# Mutating a minibinder against a beta/gamma crystallin

The target was a beta/gamma crystallin from Hyphomicrobiales, possibly one domain of a larger protein. Its site combined strands and loops bearing hydrophobic side chains and several arginines.

Target sequence: MMIRSLLIALLLLVSLPQTATANTLTAREVQNEMLNKTIVTHRFGMRVTMRYLPGGVVSAKALLGSVDGTWRARGNQICSTFPRGPAKGTSCVSFKRNGDKRYISSEGVRFRVVD

Starting binder, a 76-residue minibinder with three helices: MSLEEMRRRLARYEELLEEWEENDGDNEEEGMRLFGMATELATSGVKEALESGEVDPEIAKKVIEFLAFVHIFLYN

Predicted starting complex, target first:
Amino acid sequence: MMIRSLLIALLLLVSLPQTATANTLTAREVQNEMLNKTIVTHRFGMRVTMRYLPGGVVSAKALLGSVDGTWRARGNQICSTFPRGPAKGTSCVSFKRNGDKRYISSEGVRFRVVD
Amino acid sequence: MSLEEMRRRLARYEELLEEWEENDGDNEEEGMRLFGMATELATSGVKEALESGEVDPEIAKKVIEFLAFVHIFLYN
């Protein structure tokens, strides 16, 4: 009982200190640097071009096709929902700086702002 | 393709993918090759599961992630 409680508390402590660091974008920085920008990312070797449009639409375009989802800001996170597939649901990510106009999301995905 | 070979190819694919992404994915020919490798691994993963009746959870997770990515673009 006590050992299990210590392990849960330790895991929560590791999870909870996902606080903003010096290189994590603030809400204002996300608004100014990521929203309504052309963003390039890659999945499985395929280039995906993304845009978080005013009005809550997120567009994604790839060689395979195009898809629109919805997004909203939640503090320094962008929460996105895409309409179908086994990954249905809302995913929220924050961003860390990884160079000039380059970022890494809290899920480990690299983004590059090209405009 | 055996399960052990699939695990080796998945690990090699992930290593090559990481290197390509570190270079901003600038080499389109390499990107398309990597996408082909992902497709081959996904198809082999499904085939192995159907033939053996057993599933390696890590391979299955990667196959599902790949199929979800493809599905999002093809049916929107």

All structures and binding effects described here were computational predictions, not measurements. Each mutant was compared with the parent sequence, meaning the best binder up to that point.

## F73I

F73I, in binder helix 3, came out behind in the prediction and was discarded. The phenylalanine had covered target V48, A60, A62 and L64 through V67. The mutant could not be placed reliably, suggesting that a short, branched side chain was a poor substitute for the broad ring.

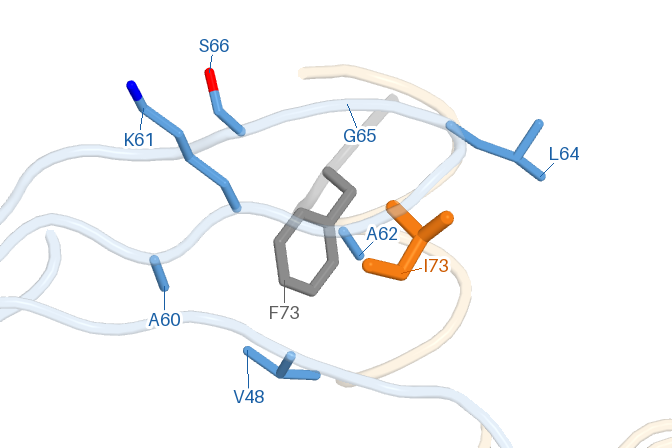
F73I beside target V48, A60, A62 and L64, with the old side chain gray, the new one orange and target residues blue. These views use one predicted model apiece and draw its polar contacts as dashes; the text follows the consensus of the predictions, so the two can differ.

## A68V

A68V, also in helix 3, left predicted affinity about level, so the parent sequence stayed. Alanine had rested against target P86, whereas valine found no consistent partner. That small contact was apparently dispensable.

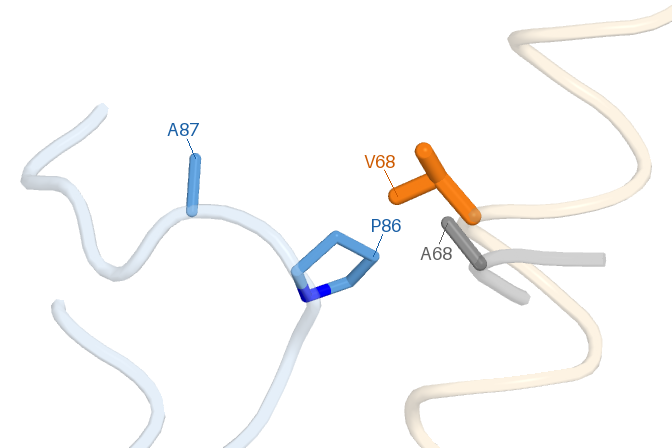
A68V with target P86 and A87.

## F35Y

In helix 2, F35Y was expected to reduce affinity and was dropped. The ring had sat against target F44, M46 and L64, and the mutant's placement was uncertain. Tyrosine's hydroxyl may have been awkward to accommodate among these nonpolar side chains.

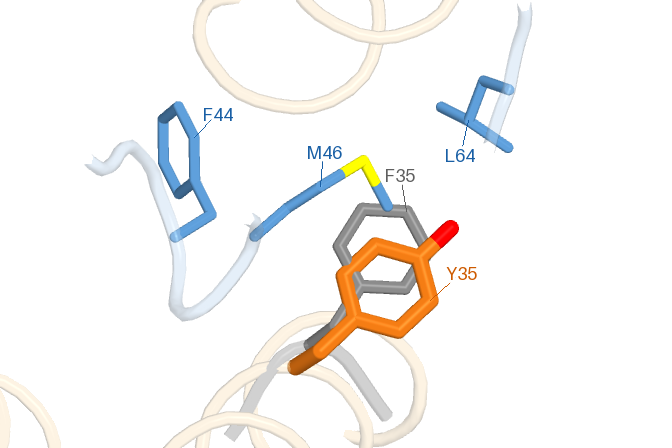
F35Y with target F44, M46 and L64.

## Y13R

Y13R, in helix 1, came out ahead in the prediction and became the parent sequence. Tyrosine had grazed target F44 and G45, and arginine only grazed F44. Elsewhere, binder A38, F73 and N76 lost contact with target F44, V48 and V67, respectively. These contacts did not explain the gain.

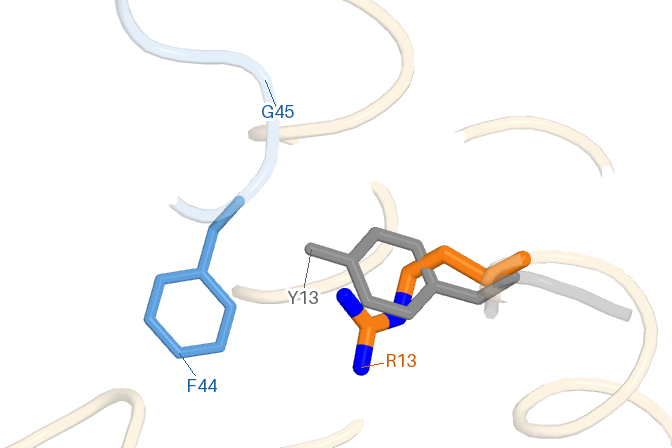
Y13R with target F44 and G45.

## F73I on the Y13R parent

On this background, F73I fell far behind in the prediction and was rejected. The ring had still spanned target A60, A62 and L64 through V67. Isoleucine again gave no dependable binding mode, consistent with a need for that wide coverage.

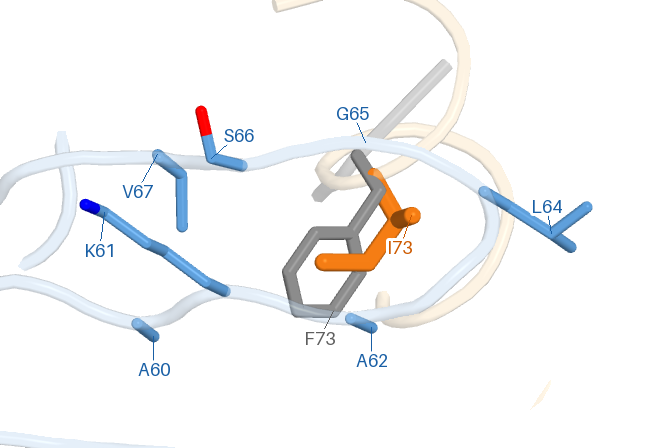
F73I with target A60, A62 and L64 through V67.

## G31K

G31K, in helix 2, was expected to reduce affinity sharply and was not kept. Glycine had lightly brushed target F44 and G45, while the mutant had no clear docking position. A long, charged side chain probably lacked room so close to this loop.

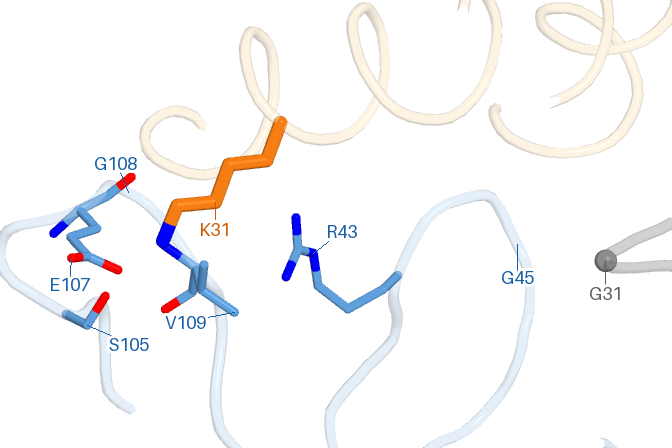
G31K laid onto the parent's pose, with target R43, G45, E107 and V109.

## F73L

The prediction put F73L behind the parent sequence, which was retained. Leucine touched target A62 and L64 but gave up the ring's contacts with A60 and G65 through V67. Binder N76 gained packing against target V67, while binder I72 lost a backbone hydrogen bond to target R84. Hydrophobicity alone seemed insufficient at position 73.

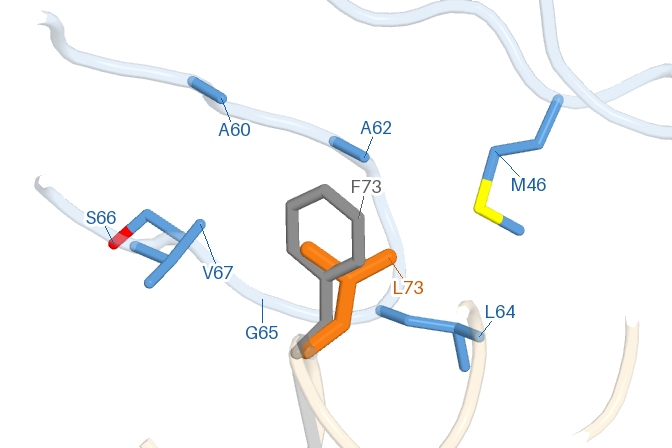
F73L with target A60, A62 and L64 through V67.

## E65N

E65N, in helix 3, was expected to reduce affinity and was set aside. Both side chains merely skimmed target F44, so the contacts offered no explanation. Losing negative charge near an arginine-rich site, or asparagine's weaker preference for helices, might have mattered.

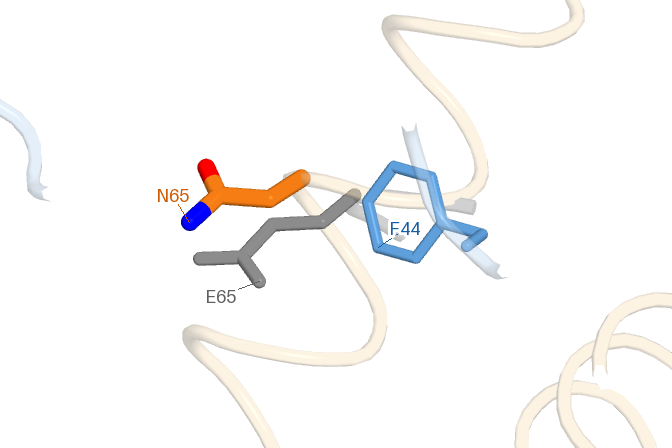
E65N with target F44.

## F35L

F35L came out far behind in the prediction and was discarded. Binder F35 had packed against target F44 and M46 and shared a backbone-to-backbone hydrogen bond with F44. The mutant could not be positioned with confidence. Taken with F35Y, this suggested a snug fit requiring an unsubstituted aromatic ring.

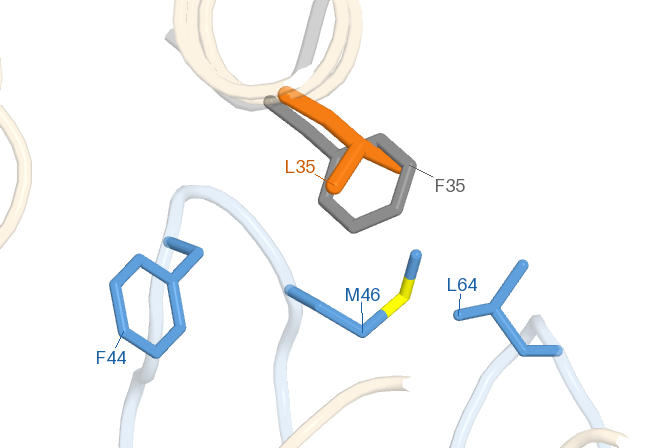
F35L with target F44, M46 and L64.

## L17F

L17F, in helix 1, was expected to enhance affinity and joined Y13R in the parent sequence. Leucine had reached only target F44, whereas phenylalanine also covered H42 and G45. Binder E21 gained packing against target R110, and binder A38 regained target F44. The larger ring plausibly filled out the interface around this loop.

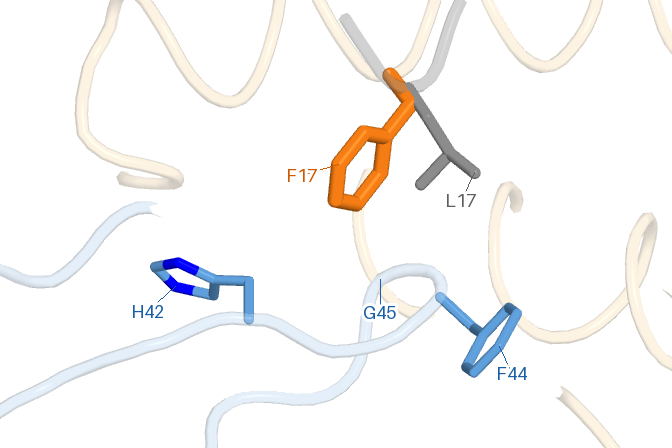
L17F with target H42, F44 and G45.

## I72L

I72L, in helix 3, was about even in the prediction and was not adopted. Isoleucine had touched target V67 and G85. Leucine kept V67, exchanged G85 for F82 and R84, and made a backbone hydrogen bond to R84, while binder M32 lost target L63. Either aliphatic shape seemed acceptable here.

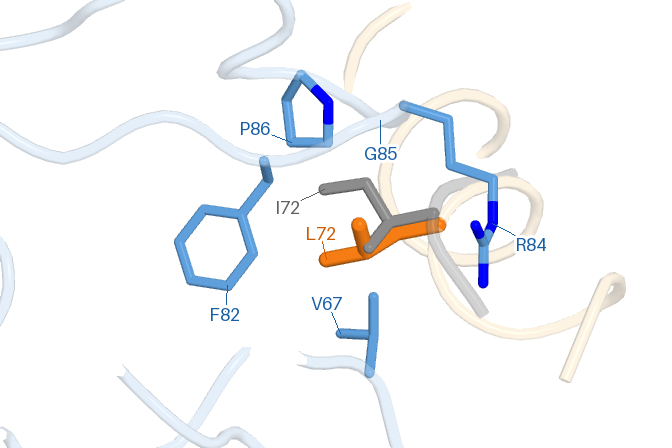
I72L with target V67, F82, R84 and G85.

## F73I on the Y13R+L17F parent

Here F73I trailed in the prediction, leaving the parent sequence unchanged. This time it could be placed: isoleucine met target A62, L64 and G65 but missed the ring's contacts with A60, S66 and V67. Binder E22 gained a salt bridge to target R110, binder L74 reached target L64, and binder M32 lost target L63. The additions apparently could not make up for the missing ring.

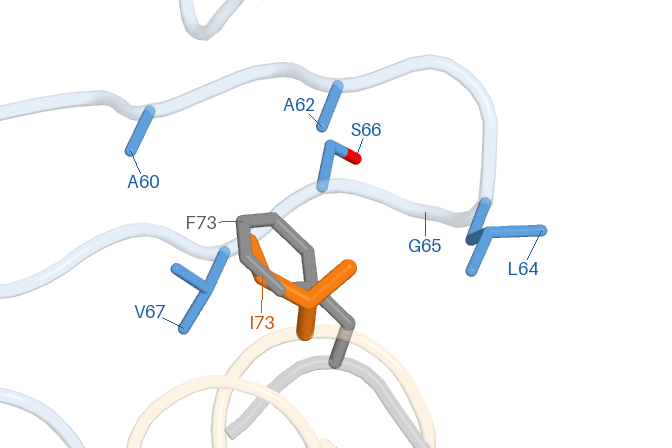
F73I with target A60, A62 and L64 through V67.

## A38G

A large loss of affinity was predicted for A38G, in helix 2, and it was dropped. Alanine's methyl group had pressed against target F44, and the mutant had no trustworthy placement. Glycine removed that group and may also have loosened the helix carrying binder F35.

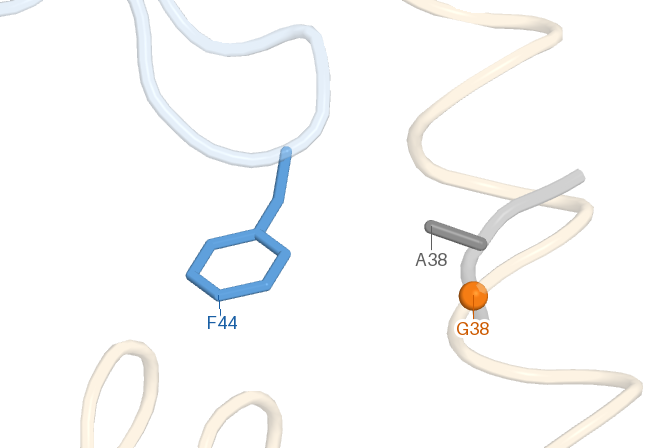
A38G with target F44.

## W20R

W20R, in helix 1, landed far behind in the prediction and was rejected. Tryptophan had lain against target H42 and G45, and the mutant's binding mode was unresolved. Flexible arginine probably could not replace the flat indole, and it brought positive charge toward a basic surface.

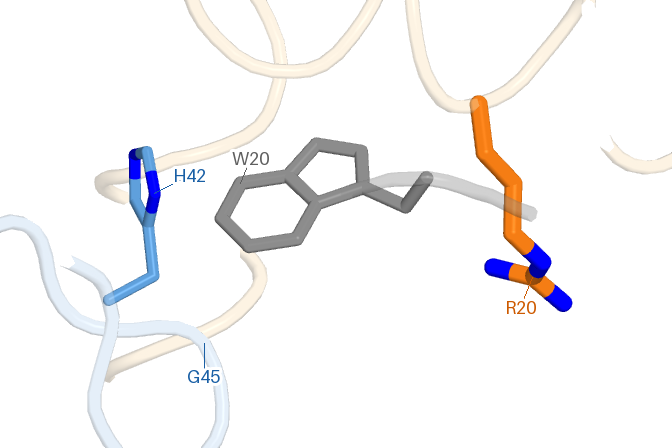
W20R laid onto the parent's pose, with target H42 and G45.

## D24R

D24R, in the loop after helix 1, was expected to reduce affinity greatly and was not kept. Aspartate had formed a salt bridge with target R102 and packed against R112. No convincing complex emerged for the mutant, likely because reversing the charge turned attraction into repulsion.

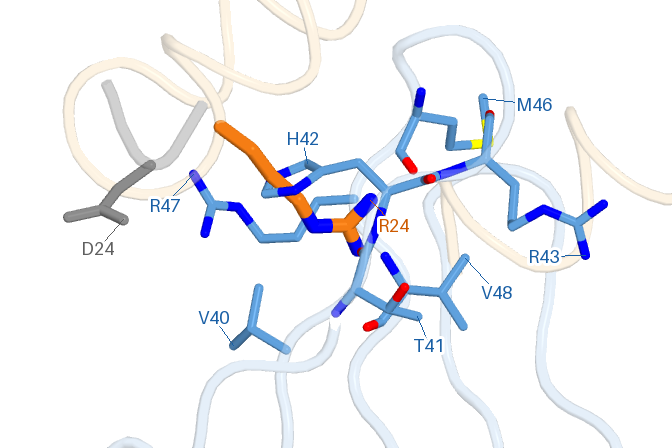
D24R laid onto the parent's pose, with target H42, R43, M46 and R47.

## E21D

E21D, in helix 1, came out ahead in the prediction and was carried forward. Like glutamate, aspartate packed against target R110 and formed a salt bridge with it. Binder E22 gained its own bridge to R110, while binder M32 lost target L63. The shorter side chain may have let the neighboring acids share the arginine more comfortably.

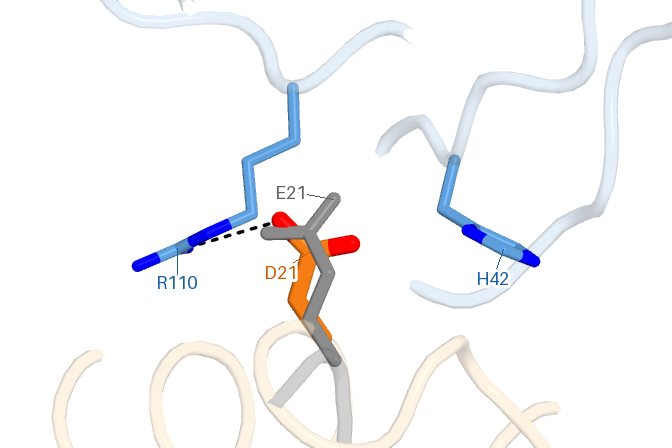
E21D with target H42 and R110.

## The resulting binder

The best design was Y13R+L17F+E21D, which came out far ahead of the start in the prediction and had a confidently modelled interface.

Final sequence: MSLEEMRRRLARREELFEEWDENDGDNEEEGMRLFGMATELATSGVKEALESGEVDPEIAKKVIEFLAFVHIFLYN

In this complex, binder R13 packed against target F44 and hydrogen-bonded to its backbone, a bond not seen when the mutation was introduced. Binder D24 formed salt bridges with both target R102 and R112.

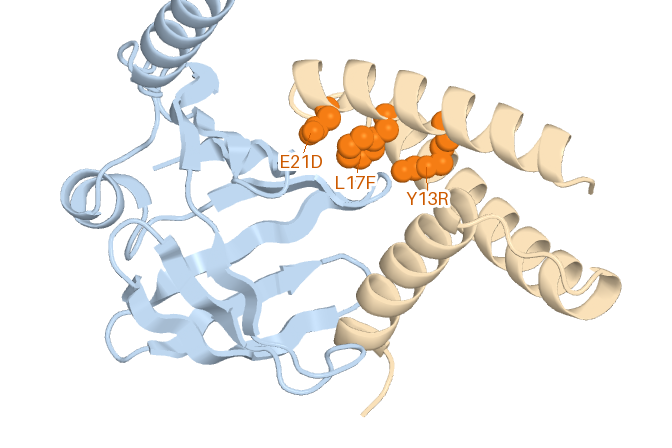
The whole final complex, with the target pale blue, the binder pale orange and side chains differing from the start as orange spheres.

## What this target wants

The predictions favored aromatic packing around target H42 through M46, supplied by binder F17, W20 and F35. Binder F66 and F69 also contacted target F44 but were never mutated. Close to that loop, the predictions preferred glycine to lysine at binder position 31, alanine to glycine at 38, and arginine to tyrosine at 13.

Against target A60, A62 and L64 through V67, the favored side chain was phenylalanine at binder position 73. Toward target R102, R110 and R112, the predictions favored acids: aspartate at binder positions 21 and 24, accompanied by the untested E18 and E22. Binder positions 68 and 72 tolerated the conservative mutations tried.

The changes to avoid, by these predictions, were aliphatic replacements for binder F35 or F73, a hydroxyl on F35, arginine at 20 or 24, and, for less clear reasons, asparagine at 65.